The target was a DUF6894 domain-containing protein from Pseudomonadota.

Target sequence: MPRYFFHTQIGEDVISDPTGIELRDPDAAWEAARETIRAALRHPQDQARLMTACLVVADADGEVVLEFPFSEAVALPADGTPTRH

Starting nanobody, numbered sequentially along the chain: QVQLVESGGGLVQPGGSLRLSCAASGSISSIYAIGWYRQAPGKQRELVAHIIGEDLTRYADSVKGRFTISRDNAKNTVYLQMNSLKPEDTAVYYCNEVTLQQLLGGMDGEPENGSWGQGTQVTVSS

Structure prediction before any mutation:
């Protein structure tokens, strides 16, 4: 399986992911990024700082495959929106 | 408050397997990320695996491919399945919440709440 690395940029600081996660494809990486952000935002005292953060997902070659602002994860449904009615 | 109790350690031969259990006194689903740590004599405690939610897992390089962390909210327990055990895995194993930095991918540091259980001894020896 491909390995993806989940780095968090907060202002000028970066929290690096030195180990990564083996995931099937970029869609799985998107779901993992979303779950990671939602878990981090369960800490109310961190929410203000984290709302300016961005999760940058890179593959094993160092290519960025996804940039996921923390603020966008709070607006999204868990697995997709049912039909509009 | 949730208290975590480790069990399942023991003496095994190299190449053997053990499953450790981390049982919670309250709802374990209220803790968003839980990790297994280990401390060998004379060494610092290190995070070896953690799990976010039901199945988002990370592992230290030293255990990757051999250890599997899992969570069973119905049994209020987090497990560490350890296969292909080596003498270097000999340590006292602890479970605890992980820090925000660890949840975001860092494997260093220790939880700031500072509450550790007794741990469970794993000894891998012929």
């Amino acid at each position: 399986m491909p390995r993806y690395f989940f780095h968090t940029q907060i202002g000028e600081d970066v929290i690096s992911d030195p180990t990564g996660i083996e995931l099937r494809d970029p869609d799985a990486a998107w779901e993992a990024a979303r779950e990671t952000i939602r878990a981090a935002l369960r800490h109310p005292q961190d929410q203000a700082r984290l709302m300016t953060a961005c999760l940058v997902v890179a593959d094993a070659d160092g290519e960025v495959v996804l940039e996921f602002p923390f603020s966008e994860a709070v607006a999204l449904p868990a697995d997709g929106t049912p039909t509009r009615h | 408050q949730v208290q975590l109790v480790e069990s399942g350690g023991g003496l095994v031969q190299p190449g053997g397997s053990l499953r450790l259990s981390c049982a919670a006194s309250g709802s374990i689903s209220s803790i968003y990320a839980i990790g297994w740590y280990r401390q060998a004599p004379g060494k610092q405690r290190e995070l070896v695996a953690h799990i976010i939610g039901e199945d988002l897992t990370r592992y230290a390089d030293s255990v990757k491919g051999r250890f599997t962390i899992s969570r069973d909210n119905a049994k209020n327990t987090v497990y560490l399945q350890m296969n292909s055990l080596k003498p270097e895995d000999t340590a006292v194993y602890y479970c605890n919440e992980v820090t925000l930095q660890q949840l975001l991918g860092g494997m260093d540091g220790e939880p700031e709440n500072g509450s550790w259980g007794q741990g469970t001894q794993v000894t891998v020896s012929s």

Every structure and effect on binding described here was computed, not measured.

## Candidate 1

The first candidate carried R58→P/L104→H. Binder R58, in CDR2, had formed a salt bridge with target D17 and rested against I21, while L104, in CDR3, lay against target T8 and I15. The predicted verdict was greatly reduced binding. No reliable complex emerged, and the starting design remained the running best. Losing the charge pair or placing a polar ring at a largely nonpolar contact could each have been responsible.

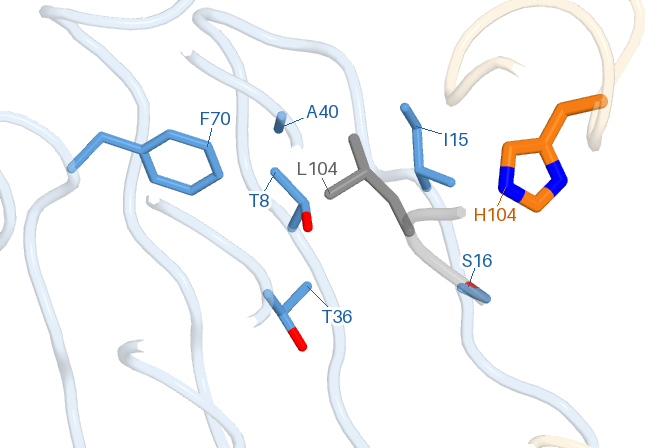
L104→H overlaid on the earlier pose near target T8 and I15, with the old side chain gray, the new orange and target residues blue. Dashes in these pictures mark polar contacts in a single prediction; only those that persist from model to model count as bonds in the text.

## Candidate 2

L100→V/N113→P altered CDR3, where L100 touched target A40, D46 and L50 and N113 made no lasting contact. In this variant, predicted recognition of the target was better, and it became the running best. V100 met target A40, H43 and D46, while P113 made no lasting contact either. Binder Y32, I52 and E97 gained target R38, E35 and H43, respectively, although binder L56 lost I21. The shorter valine may have let the binder settle closer, or proline may have stiffened the loop.

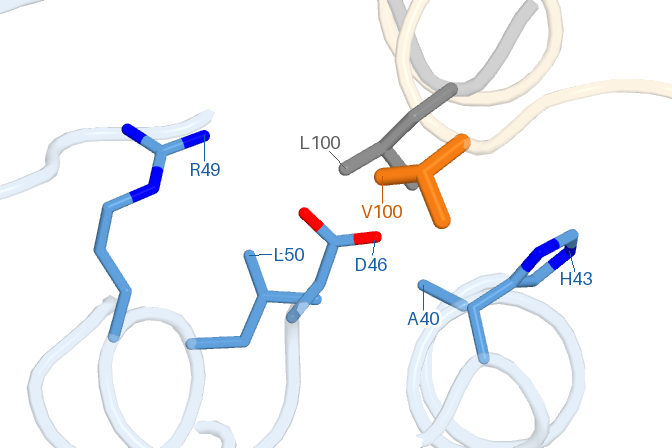
L100→V beside target A40, H43, D46 and L50.

## Candidate 3

I52→S/L56→I changed CDR2 residues that leaned on target E35 and A32, respectively. Against the running best, modelled binding was weaker. I56 reached target A32 and E35, but S52 only grazed A39, and binder Y32 lost a hydrogen bond to target E35. Serine was perhaps too small to support the packing against this helix.

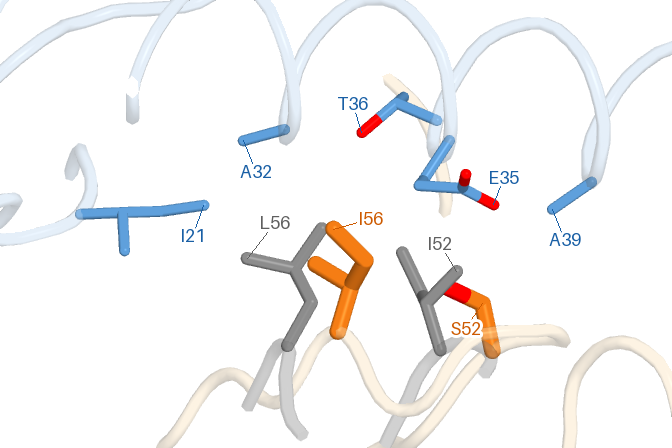
I52→S/L56→I beside target A32, E35 and A39.

## Candidate 4

Next came Y32→L/L104→F. Y32, in CDR1, had hydrogen-bonded to target E35 and lain along R38, A39 and R42; L104 touched target T8 and I15. The result was predicted to be a far poorer binder than the running best. F104 spread across target T8, T36, A40, L55 and F70, but L32 could not hydrogen-bond to target E35. Wider nonpolar contact apparently did not offset that loss, or the ring itself fitted badly.

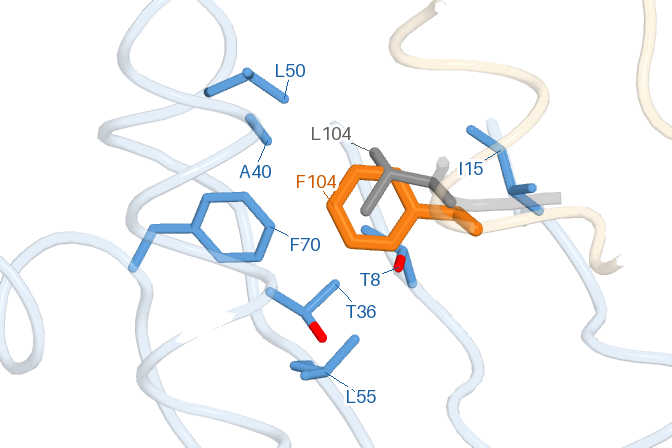
L104→F among target T8, T36, A40, L55 and F70.

## Candidate 5

Y32→Q/G106→T replaced the same tyrosine, the partner of target E35, and a CDR3 glycine that skimmed target D17. Given these substitutions, the nanobody was expected to bind worse. Q32 kept the hydrogen bond and target A39 and R42 but lost R38, while T106 met target I15. The cost may have lain in the missing aromatic surface or in reduced backbone freedom at 106.

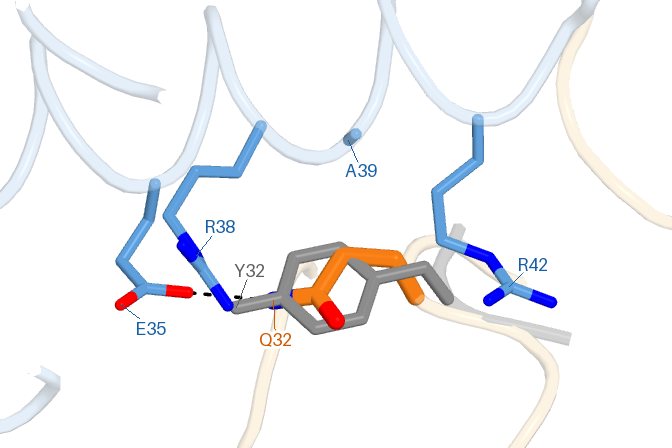
Y32→Q beside target E35, R38, A39 and R42.

## Candidate 6

In L56→Y/E97→H/G106→S, the original residues contacted target A32, H43 and, faintly, D17, respectively. The computed verdict was sharply reduced binding. The binder could not be placed with confidence, so contacts offered no explanation, though crowding by the large tyrosine was one possibility.

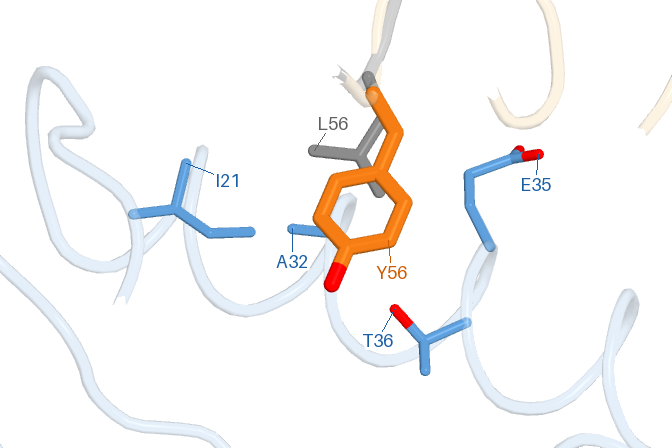
L56→Y overlaid on the earlier pose near target I21, A32 and E35.

## Candidate 7

Y32→E/R58→K/E97→N involved the hydrogen bond to target E35, the salt bridge to D17 and the contact with H43, respectively. In this variant, predicted recognition was far poorer. K58 preserved the salt bridge, but N97 let go of target H43, and E32 retained only target A39 and R42. A carboxylate near target E35 plausibly turned attraction into repulsion.

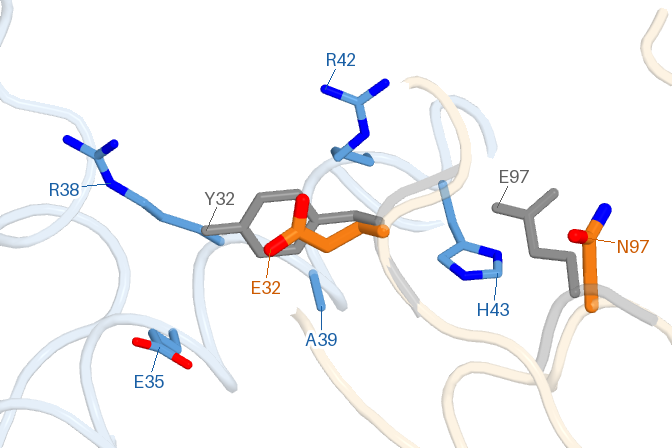
Y32→E/E97→N beside target E35, A39, R42 and H43.

## Candidate 8

L103→I/M107→L exchanged nonpolar residues in CDR3. L103 had sat against target T36 and A39, whereas M107 had no persistent partner in the running best. Compared with that design, predicted binding was stronger, and both substitutions were carried forward. I103 covered target A39 and A40, and L107 lay against target T19 with a backbone hydrogen bond. Binder R58 gained target T19 and binder L104 gained A40, while some contacts along the target helix faded. Small alanine side chains leave room for close packing, which may have suited isoleucine, but neither substitution was tested alone.

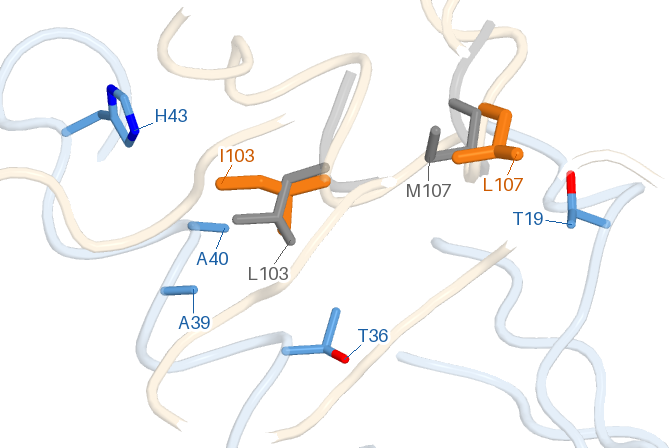
L103→I/M107→L beside target T19, T36, A39 and A40.

## Candidate 9

Y32→K/T57→V/V98→P spanned all three CDRs. Y32 had hydrogen-bonded to target E35 and touched A39 and R42, while T57 and V98 merely brushed target I21 and H43. This was predicted to be a better binder, and it became the running best. K32 formed a salt bridge with target E35 while keeping A39 and R42; V57 and P98 stayed peripheral. Binder S30 added a backbone hydrogen bond to target R42, and binder Q101 reached target I15. Lysine probably suited the site because its long stem could pack while its tip paired with the acid, although the other substitutions may have helped shape the loops.

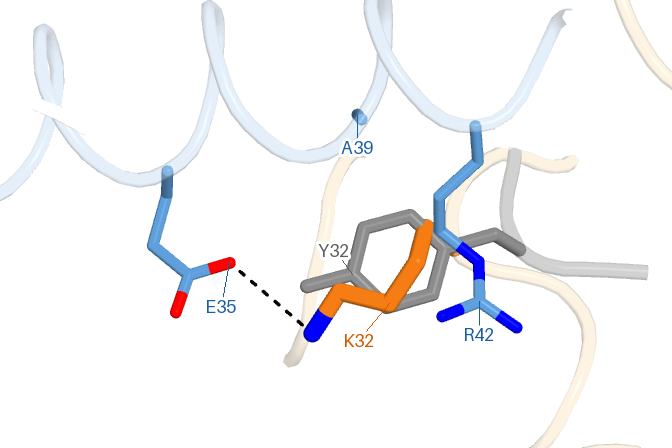
Y32→K beside target E35, A39 and R42.

## Candidate 10

G53→Y/L104→F introduced aromatic rings where G53 grazed target E35 and L104 now nestled among target T8, I15, A40 and F70. With this pair, the nanobody was expected to bind much worse. No dependable binding arrangement was found. Either ring might have been too bulky, and phenylalanine at 104 had also accompanied the large loss in candidate 4.

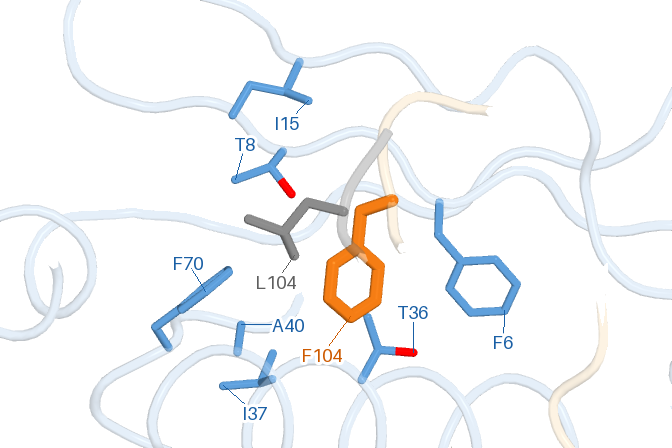
L104→F overlaid on the earlier pose near target T8, I15, A40 and F70.

## Candidate 11

L56→Q/G106→N put amides in place of a leucine touching target A32 and a glycine just reaching D17. The predicted verdict was essentially unchanged binding, and the running best was retained. Q56 contacted target I21 and A32 and hydrogen-bonded to E35, while N106 skimmed target I15 and S16. The new hydrogen bond may only have repaid the cost of stripping water from the amide.

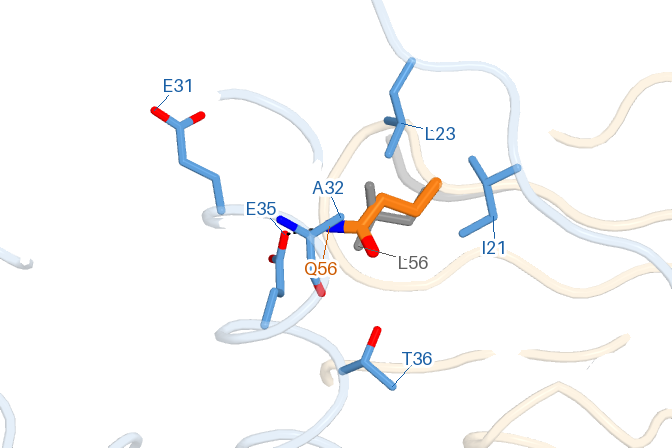
L56→Q beside target I21, A32 and E35.

## Candidate 12

L56→M/P98→M/L104→A changed the contact with target A32, a light touch on H43 and the packing among T8, I15, A40 and F70, respectively. In this variant, modelled recognition was far poorer. No trustworthy complex resulted. Alanine probably left the leucine's space unfilled, though either methionine could have contributed.

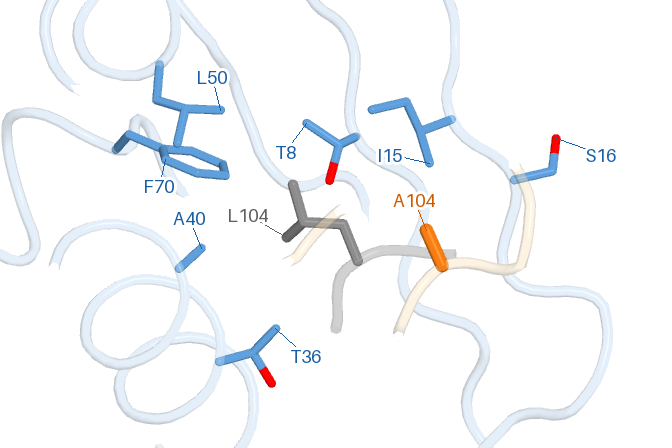
L104→A overlaid on the earlier pose near target T8, I15, A40 and F70.

## Candidate 13

Before K32→Y/I103→H, the lysine paired with target E35 and the isoleucine covered target A39 and A40. Against the running best, predicted binding was much weaker. Y32 offered a hydrogen bond in place of the salt bridge. H103 kept both alanine contacts and hydrogen-bonded to the target backbone at T36 and A40. Those bonds seemingly could not pay for burying a polar ring and surrendering the charge pair.

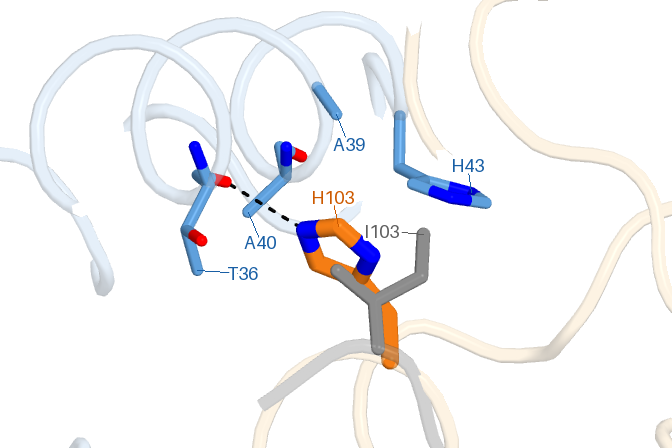
I103→H beside target T36, A39 and A40.

## Candidate 14

I52→Q/I103→L replaced one isoleucine loosely adjoining target E35, T36 and A39 and another seated on A39 and A40. The pair was predicted to make a far poorer binder. Yet L103 kept the same partners, and Q52 gained a hydrogen bond to target T36. The contacts did not explain the loss; partial burial of the amide or a subtle mismatch in shape might have.

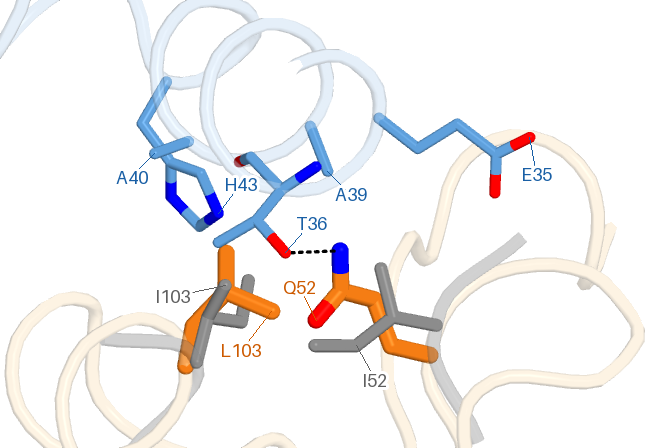
I52→Q/I103→L beside target E35, T36, A39 and A40.

## Candidate 15

V100→I/L104→P altered a valine lying against target H43 and L50 and the leucine set among T8, I15, A40 and F70. Given both, the nanobody was expected to bind far worse. Its position on the target became uncertain. Proline lacks both leucine's reach and a backbone NH, making it a likelier cause than the modest enlargement at 100.

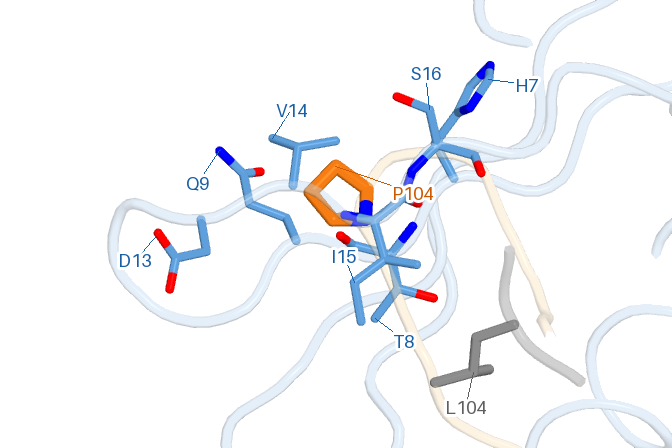
L104→P overlaid on the earlier pose near target T8, Q9 and I15.

## Candidate 16

In R58→T/Y59→R/G106→V, the original arginine bridged to target D17 and lay across T19 and I21, while Y59 and G106 only brushed target T19 and D17. The computed verdict was greatly reduced binding. No convincing complex formed in the prediction. An arginine one position along apparently could not stand in for R58, although the changes at 59 and 106 may have done harm themselves.

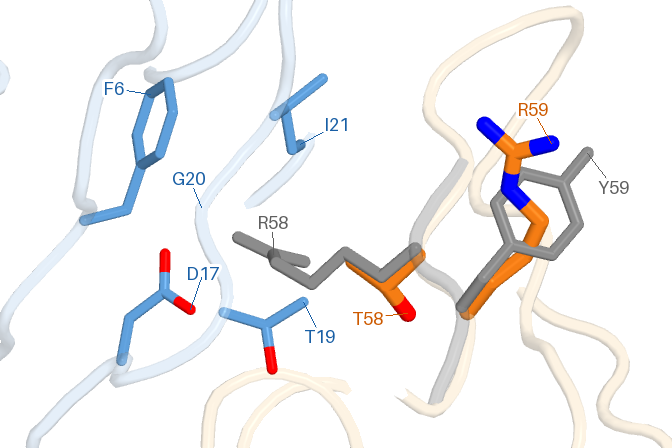
R58→T/Y59→R overlaid on the earlier pose near target D17, T19 and I21.

## Candidate 17

K32→Y/R58→L exchanged the residues paired with target E35 and D17. In this variant, predicted recognition was far poorer. The binder found no well-defined placement. Because earlier designs had docked with Y32, suspicion fell mainly on leucine at 58, which offered nonpolar surface but no charge.

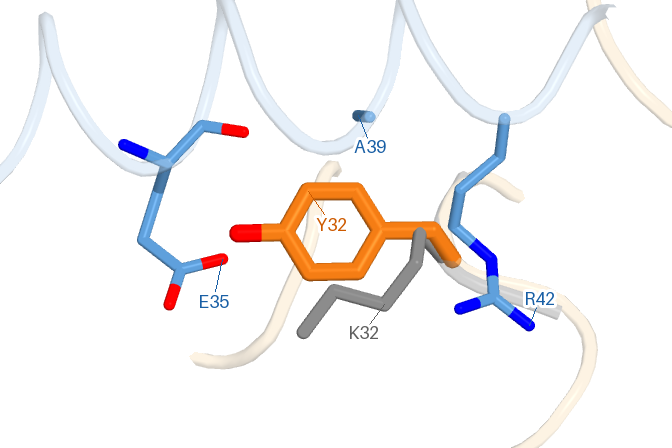
K32→Y overlaid on the earlier pose near target E35, A39 and R42.

## Candidate 18

K32→Y/I103→L restored starting residues at the salt bridge to target E35 and the contact with A39 and A40. Relative to the running best, modelled binding was weaker. Y32 hydrogen-bonded to target E35 and added R38, while L103 held only target A39. The decline suggested that K32, I103 or both mattered. It was milder than for candidate 13, which differed only in having H103, so the predictions preferred leucine to histidine there.

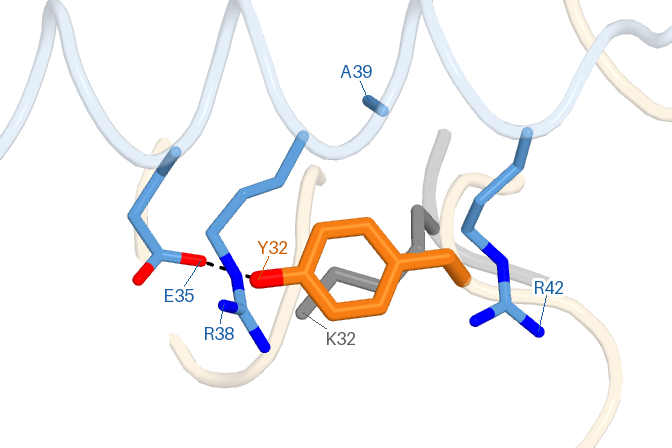
K32→Y beside target E35, R38, A39 and R42.

## Candidate 19

P98→F/L104→P removed a proline that grazed target H43 and installed another where leucine met target T8, I15, A40 and F70. This was predicted to be a much poorer binder than the running best. No reliable bound structure was obtained. Moving the proline may have distorted CDR3 as well as removing the leucine's packing.

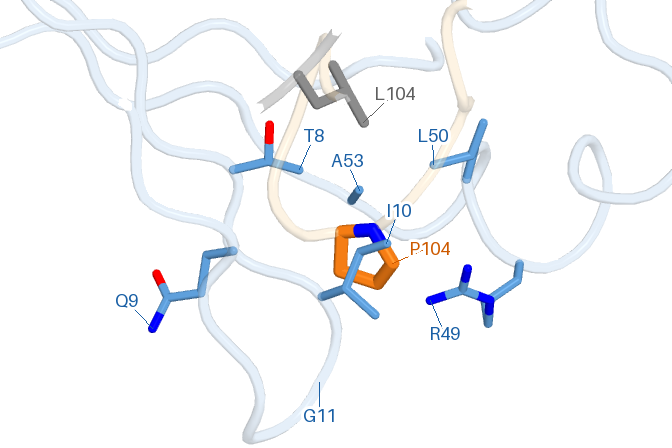
L104→P overlaid on the earlier pose near target T8, I10 and L50.

## The resulting design

Candidate 9 was the best overall, with far better predicted binding than the start and a confidently modelled interface. It carried Y32→K/T57→V/V98→P/L100→V/L103→I/M107→L/N113→P.

Final sequence: QVQLVESGGGLVQPGGSLRLSCAASGSISSIKAIGWYRQAPGKQRELVAHIIGEDLVRYADSVKGRFTISRDNAKNTVYLQMNSLKPEDTAVYYCNEPTVQQILGGLDGEPEPGSWGQGTQVTVSS

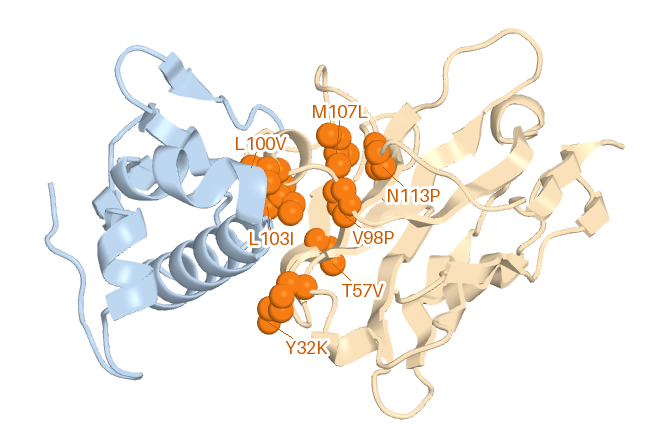
The final complex, with the target pale blue, the binder pale orange and side chains differing from the start as orange spheres.

For this target, the predictions favored long, positively charged side chains at binder positions 32 and 58: lysine pairing with target E35, and arginine pairing with target D17 while lying over T19 and I21. In CDR3 they favored medium-sized aliphatic residues, with V100 against target H43 and L50, I103 on target A39 and A40, and L104 among target T8, I15, A40 and F70. Binder S30, L56 and Q101 supplied supporting contacts, and glutamine appeared tolerable at 56.

Because substitutions came in groups, the individual lessons remained inferences. The predictions argued against removing the positive charge at 58, placing an acid at 32, putting polar residues at 52 or 103, and replacing L104 with a ring or a much smaller side chain. Added hydrogen bonds did not by themselves improve predicted binding; the favored design combined matched charges with closely fitting nonpolar side chains.